# Editing a nanobody against a bacterial glutathione S-transferase

The binder covers a patch of a bacterial glutathione S-transferase where loops near the N-terminus meet helices and loops from later in the chain. This surface mixes aromatic and aliphatic side chains with charges of both signs.

Target sequence: MTKPKLIYFDFPGSRGEECRIALHLAGIDFDDVRVAGADWPALKPQIPSGALPVFELPGKAPIADSNAILTYVGRQAGMLPKEDYEAALHLALMNYVEDLRHHVSAILRITDEAKKITERRALGSDYLPKWGSNVEKMLGDQPFFGGATISVVDIKLYMIVRWFKSGVLDHVVTTVFDDCPKLNRVYQSVADHAGVKAWLARTAK

Starting nanobody: QVQLVESGGALVQPGGSLRLSCAASGFSVSRYNSRWYRQAPGKEREWVAGMEFIGMYISYEDSVKGRFTISRDDARNTVYLQMNSLKPEDTAVYYCNVKNFNEYWGQGTQVTVSS

All structures and outcomes here come from a predictive model, not from measurement, and real binding may differ. Residues are numbered sequentially along each chain, not by an antibody scheme. Edits are always to the binder, and each trial is compared with the working design, the best so far, which begins as the starting nanobody.

## Trial 1: S28T, S59Y, F101W

In CDR1, S28 has no stable contact with the target. S59 in CDR2 grazes target K116, and F101 in CDR3 rests against target R162 and S166. For binding to the target, the combination is predicted to be strongly detrimental. The model cannot place the variant reliably. Larger rings at 59 and 101 may crowd the interface, but no one edit can be blamed.

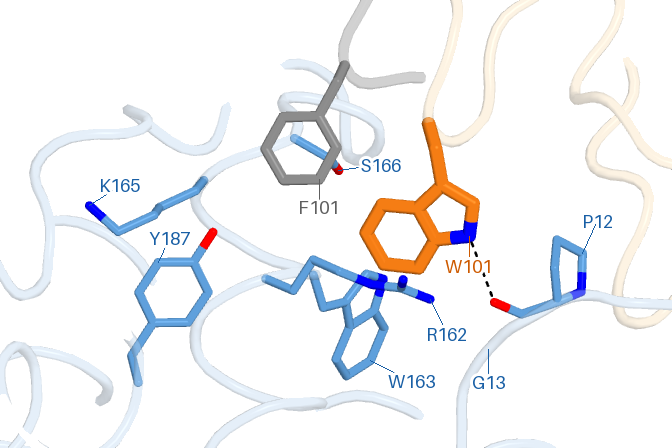
F101W near target R162, W163 and S166, with the old side chain gray, the new one orange and target residues blue. Dashes in these pictures mark polar contacts in a single prediction; the text goes by what most predictions agree on, which may be fewer bonds.

## Trial 2: I54T

I54, in CDR2, lies against target F9 and G37. Predicted affinity for the I54T variant goes down sharply. Threonine keeps the F9 contact but loses G37. Elsewhere, binder N33 loses its hydrogen bond to the backbone of target V168, and E52 its salt bridge to target R120. New contacts from K99 to target D170 and from F101 to target P12 do not compensate. A smaller, more polar side chain probably fills this nonpolar spot less well.

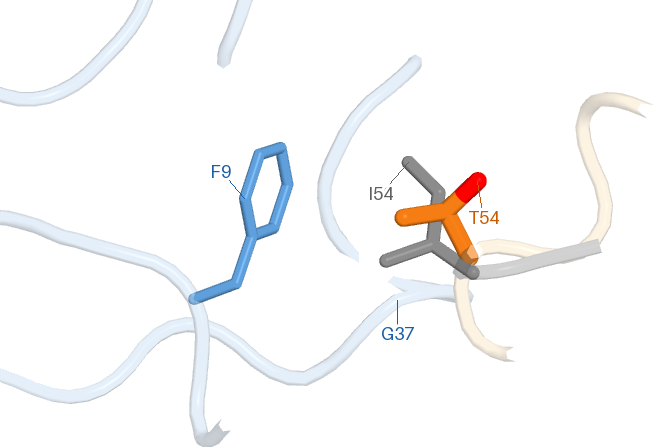
I54T beside target F9 and G37, with the old binder laid onto the new pose.

## Trial 3: R31S, F101W, N102D

R31 in CDR1 leans on target P12 and sits near the like charge of target R34. In CDR3, F101 meets target R162 and S166, while N102 has no lasting contact. Our model suggests that these edits greatly hinder recognition of the target. No dependable pose emerges. F101W is shared with trial 1, which casts suspicion on the bulkier ring, though it is not tested alone.

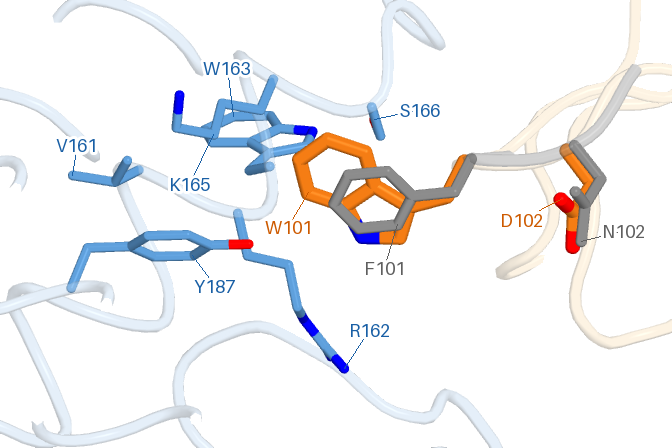
F101W and N102D near target R162, W163 and S166, with the variant laid onto the earlier design's pose.

## Trial 4: S30H, F53L, Y57G

S30 in CDR1 just reaches target D10. In CDR2, F53 sits against target F9 and F11, and Y57 against target L108 and R109. The expected effect on binding is severely detrimental, and the binder's position becomes uncertain. Removing both aromatic rings plausibly costs much of the CDR2 packing, although the histidine may also contribute.

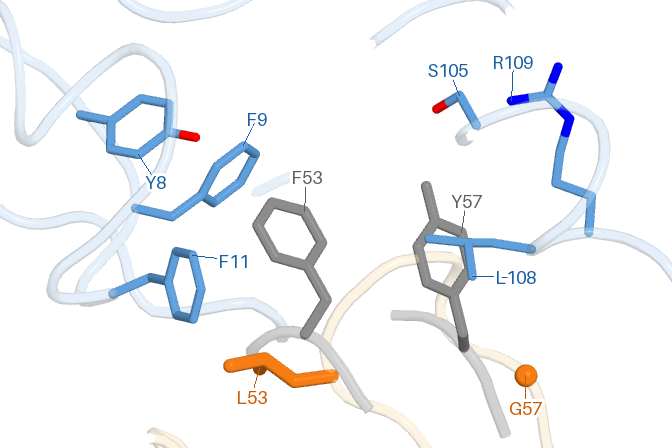
F53L and Y57G with target F9, F11, L108 and R109.

## Trial 5: R31S, I54G, N100G

R31 contacts target P12, I54 covers target F9 and G37, and N100 in CDR3 brushes target S166 and V168. Predicted affinity for this variant falls steeply, with no trustworthy pose to inspect. Glycine removes the nonpolar side chain at 54, so the result agrees with trial 2. The new glycines could also loosen their loops.

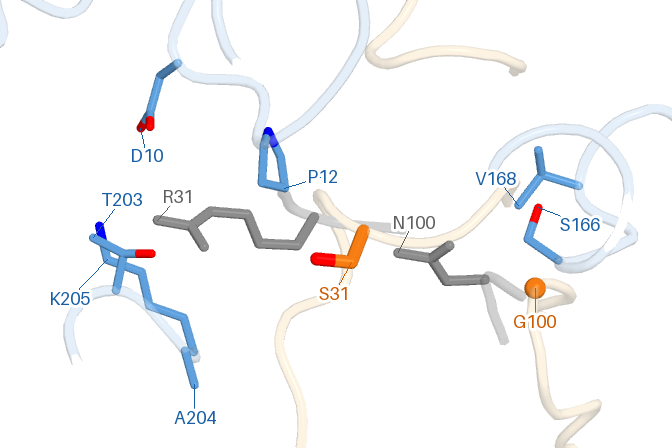
R31S and N100G near target D10, P12, S166 and V168.

## Trial 6: N33W, S59E, K99A

N33 in CDR1 hydrogen-bonds to the backbone of target V168, and S59 lightly touches target K116. K99 in CDR3 lies on target G167 and hydrogen-bonds to its backbone. The model suggests that the edits badly impair recognition, and it settles on no clear binding mode. Alanine cannot make lysine's side-chain hydrogen bond and tryptophan needs far more room than asparagine, so either might outweigh any attraction between E59 and target K116.

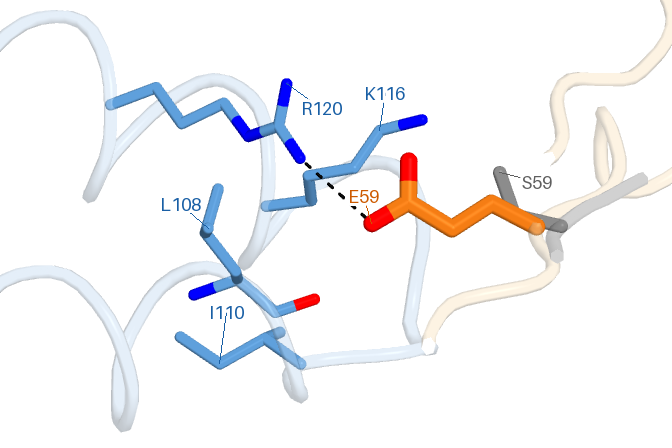
S59E near target K116 and R120.

## Trial 7: S28R, S30T, R31S

All three positions are in CDR1. S28 is not steadily engaged, S30 grazes target D10, and R31 rests on target P12, close to target R34. For binding to the target, this set is predicted to be beneficial, and all three edits enter the working design.

R28 forms a salt bridge with target D10, though it too lies near target R34. T30 presses against D10, and S31 only skims target D10, F11 and P12. F101 now reaches target P12. The loop's positive charge has in effect moved to where it can pair with an aspartate, a likely source of the gain, but the edits are not separated. R31S also appears in trials 3 and 5, so it is evidently tolerated in the right company.

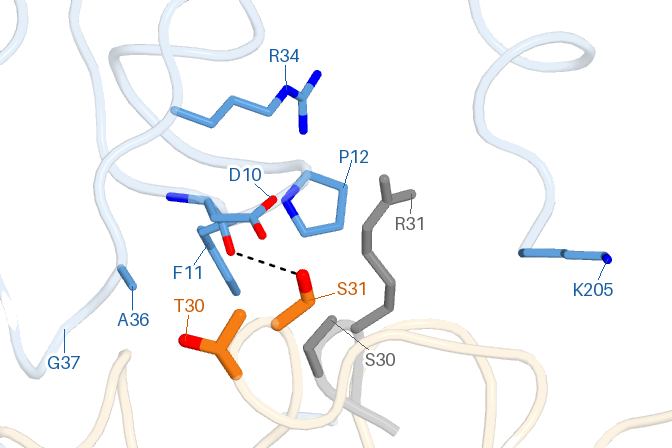
R31S and S30T beside target D10, F11, P12 and R34.

## Trial 8: T30Y, E52Q, N102D

T30 sits against target D10. E52 in CDR2 forms a salt bridge with target R120 but is also near the like charge of target D170, and N102 has no regular partner. Predicted affinity for the variant drops heavily, and no reliable complex is found. Glutamine gives up the salt bridge along with the repulsion, and tyrosine may fit poorly beside target D10. The cause remains unresolved.

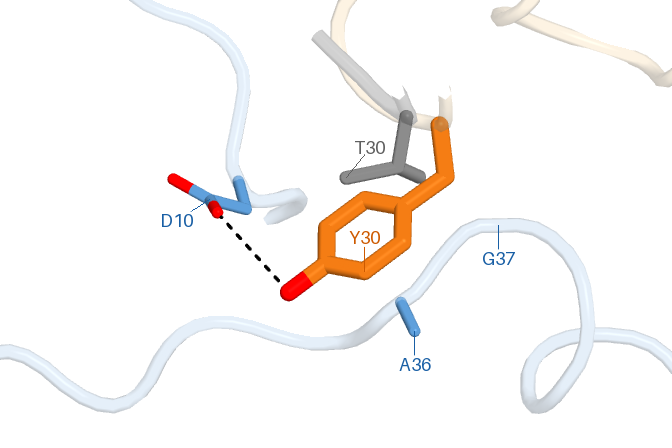
T30Y near target D10, A36 and G37.

## Trial 9: I54S

I54 still rests on target F9 and G37. Our model suggests that I54S seriously hinders recognition, to the point that the binder cannot be placed with confidence. Serine is smaller than threonine and offers even less nonpolar surface. The two single edits together suggest that this site depends on isoleucine's hydrophobic fit.

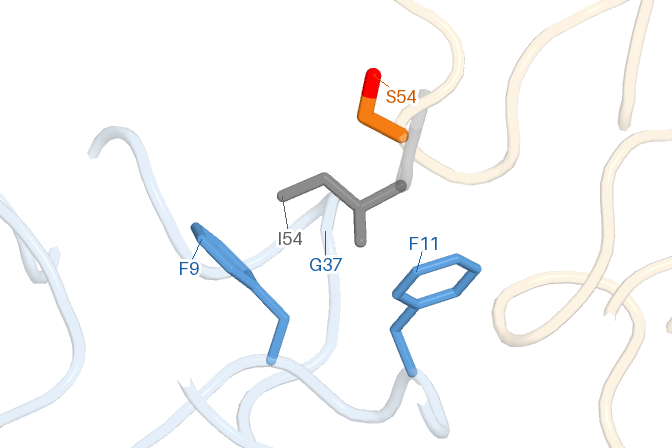
I54S with target F9, F11 and G37.

## Trial 10: F53I, I58L, S59I

In the working design's CDR2, F53 contacts target F9, I58 grazes target T111, and S59 hydrogen-bonds to target K116. For binding, the computed effect of these edits is detrimental.

The pose shifts. I53 meets target F11 instead of F9, L58 has no stable contact, and I59 only brushes target K116 and its neighbors, having no hydroxyl to bond with. N33 and N100 gain packing against target V168, and I54 against target F11, but R28 and T30 lose their hold on target D10. The added nonpolar contact apparently does not repay the lost polar interactions.

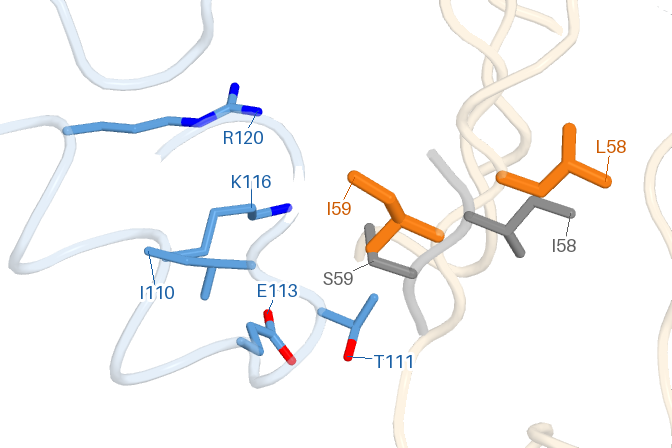
S59I and I58L near target T111, E113 and K116.

## Trial 11: F101M

F101 is now nestled among target P12, R162, S166 and V168. Predicted affinity for the F101M variant goes down by a wide margin. Methionine keeps R162 and S166 but loses P12 and V168. F53 also leaves target F9, while T30, S31 and I54 gain contacts along target D10 to P12. A flexible chain seems unable to span the site as the flat phenyl ring does.

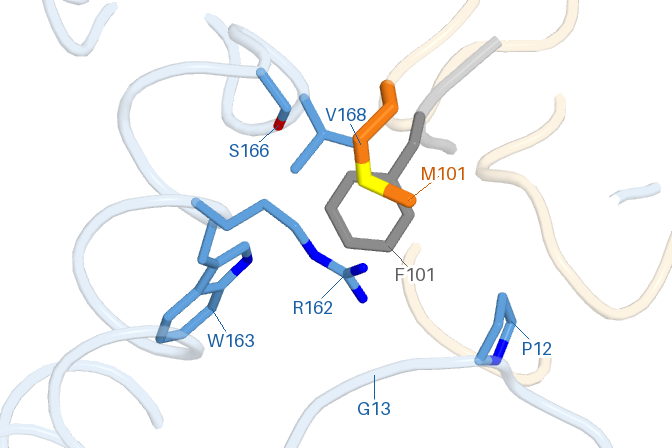
F101M among target P12, R162, S166 and V168.

## Trial 12: Y32R, F53K, Y57F

Y32 in CDR1 makes glancing contact with target K205. F53 lies on target F9, and Y57 on target L108 and R109. The model suggests that these edits strongly hinder recognition, and it yields no credible pose. Lysine puts a charge against an aromatic surface and arginine brings a like charge toward target K205, so both are plausible liabilities. The effect of losing the Y57 hydroxyl cannot be separated from theirs.

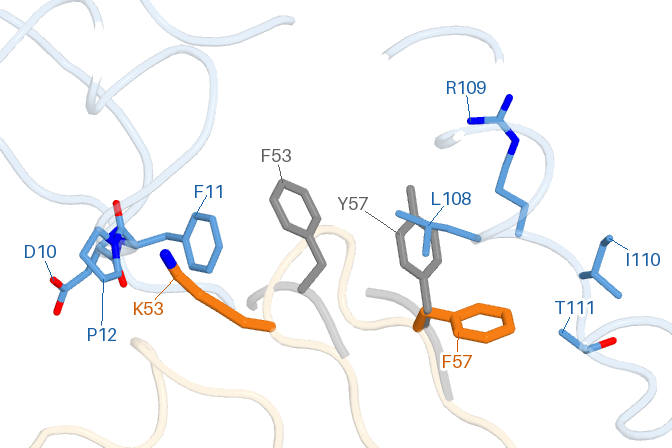
Y57F and F53K near target F11, L108 and R109, with the variant laid onto the earlier design's pose.

## Trial 13: F53L, N100M, F101M

F53 contacts target F9, and N100 skims target P12, S166 and V168. F101 sits more firmly against those same residues and target R162. The combination is expected to be highly detrimental to binding. L53 leaves F9 and merely grazes target L108, while M101 again keeps only R162 and S166. M100 and I54 both reach target F11 without rescuing the design. F101M alone already carries a large predicted cost, so the share of the other edits is unclear.

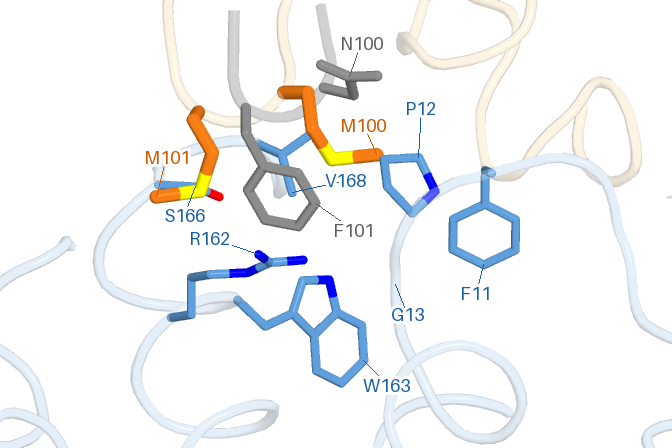
F101M and N100M near target F11, P12, R162 and S166.

## Trial 14: T30V, R35Y, N100F

T30 rests on target D10, R35 in CDR1 forms a salt bridge with target D170, and N100 lightly touches target P12, S166 and V168. Predicted affinity for this variant goes down.

V30 only grazes target D10, and Y35 trades the salt bridge for faint contact with target V168 and D170, although K99 now pairs with D170. F100 settles against target F11, P12 and V168, while F101 loses P12 and I54 moves from target G37 toward F11. The new ring may partly compete with F101, and the weaker contacts at 30 and 35 could add to the cost.

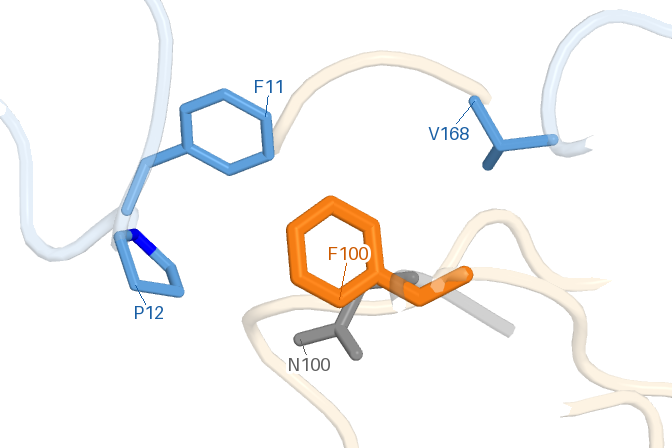
N100F beside target F11, P12 and V168.

## Trial 15: I54N, Y57I, F101I

I54 covers target F9 and G37, Y57 covers target L108 and R109, and F101 spans target P12, R162, S166 and V168. Our model suggests that replacing them severely weakens recognition, leaving the pose undetermined. A polar residue at 54 and the loss of the ring at 101 each resemble costly single edits, so the result says little about Y57I.

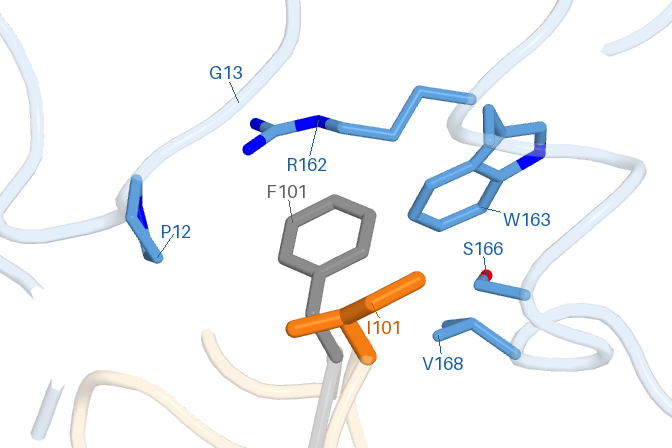
F101I near target P12, R162, S166 and V168, with the variant laid onto the earlier design's pose.

## Trial 16: T30P, R35Y, Y57F

T30 meets target D10, R35 pairs with target D170, and Y57 lies along target L108 and R109. For binding to the target, these edits are predicted to be very detrimental, and no convincing pose is found. Proline may distort CDR1, and tyrosine cannot supply the charge at 35. Y57F looks conservative, but it is again confounded with more drastic edits.

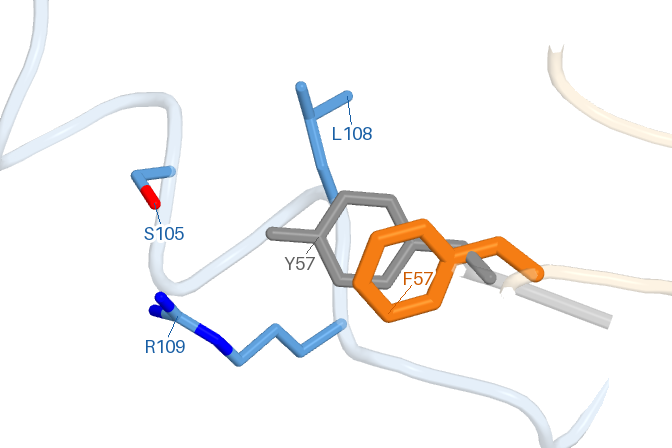
Y57F near target S105, L108 and R109.

## Trial 17: T30R

T30 touches target D10 but has no charge to offer it. Predicted affinity for the T30R variant goes up, and the edit joins the working design.

R30 forms a salt bridge with target D10 and lies along both D10 and A36. S31 gains hydrogen bonding to target D10, K99 a salt bridge to target D170, and F101 contact with target F11. Y57 loses target L108, and E52 loses both its bridge to target R120 and its unfavorable proximity to target D170. Arginine probably suits this position because it combines reach with a complementary charge, which the other residues tried here lack.

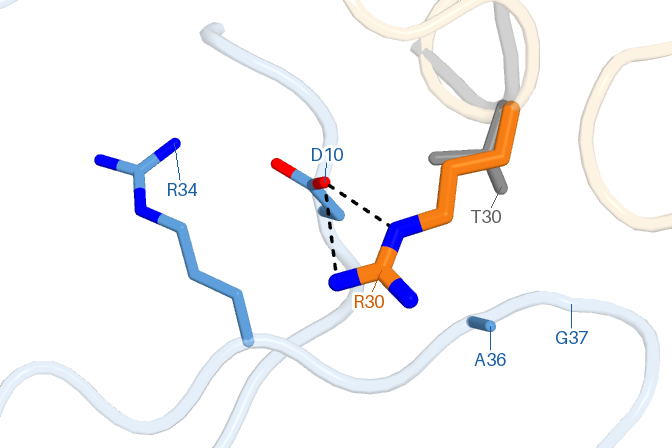
T30R with target D10, R34, A36 and G37.

## Trial 18: R28T, N33Y, I54F

R28 forms a salt bridge with target D10 while lying near target R34. N33 now only brushes target V168, and I54 contacts target F9. The model suggests that these edits greatly hinder recognition.

Y33 gains packing against target V168, and F54 against target F9 and F11. R35 hydrogen-bonds to the backbone of target V168, and E52 returns to its place near target R120 and D170. However, T28 has no stable contact, S31 loses its hydrogen bonds to target D10, and F53 leaves target F9. The weakened grip on D10 is a likely cause, and F54 may also displace its neighbor.

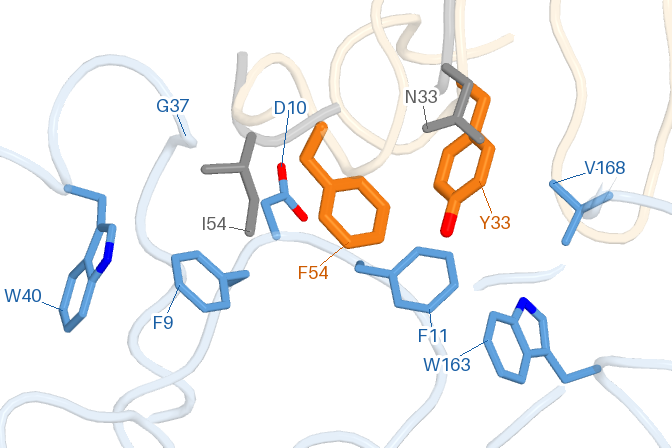
I54F and N33Y near target F9, F11 and V168.

## The resulting design

The best design is the one from trial 17, carrying S28R, S30R and R31S. Its predicted binding is far better than that of the starting nanobody, though the modelled interface is only moderately confident.

Final sequence: QVQLVESGGALVQPGGSLRLSCAASGFRVRSYNSRWYRQAPGKEREWVAGMEFIGMYISYEDSVKGRFTISRDDARNTVYLQMNSLKPEDTAVYYCNVKNFNEYWGQGTQVTVSS

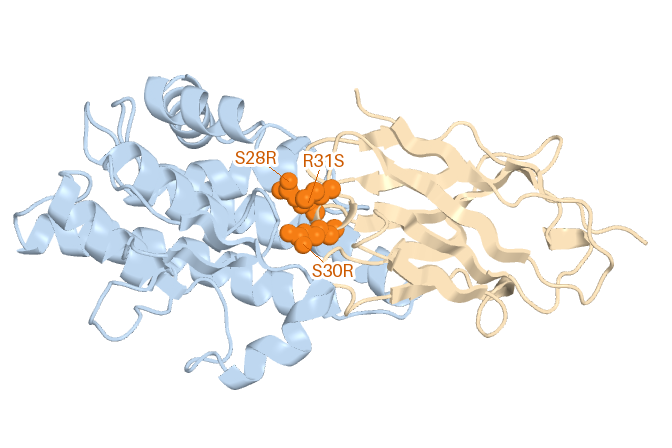
The whole final complex, with the target pale blue, the binder pale orange and side chains that differ from the start as orange spheres.

## What this target wants from a binder

The predictions favor positive charge and hydrogen bonding around target D10, supplied by binder R28, R30 and S31. Only arginine at 30 is supported by a single edit. Target D170 is likewise met by positive side chains, binder R35 and K99, and K99 also bonds to the backbone of target G167.

The nonpolar contacts appear to need particular shapes. The model favors isoleucine at binder position 54, against target F9, and phenylalanine at 101, against target F11 to G13, R162, W163, S166 and V168. Binder F53 on target F9 and F11, Y57 on target R109, and S59 bonded to target K116 are worth keeping, although the evidence comes only from combined edits. Framework W47 rests on target E113 and is untested.

The predictions argue most directly against small polar residues at 54 and methionine at 101. Less directly, they disfavor other replacements of the CDR2 and CDR3 aromatics, and any added hydrophobic packing that comes at the expense of the contacts with target D10.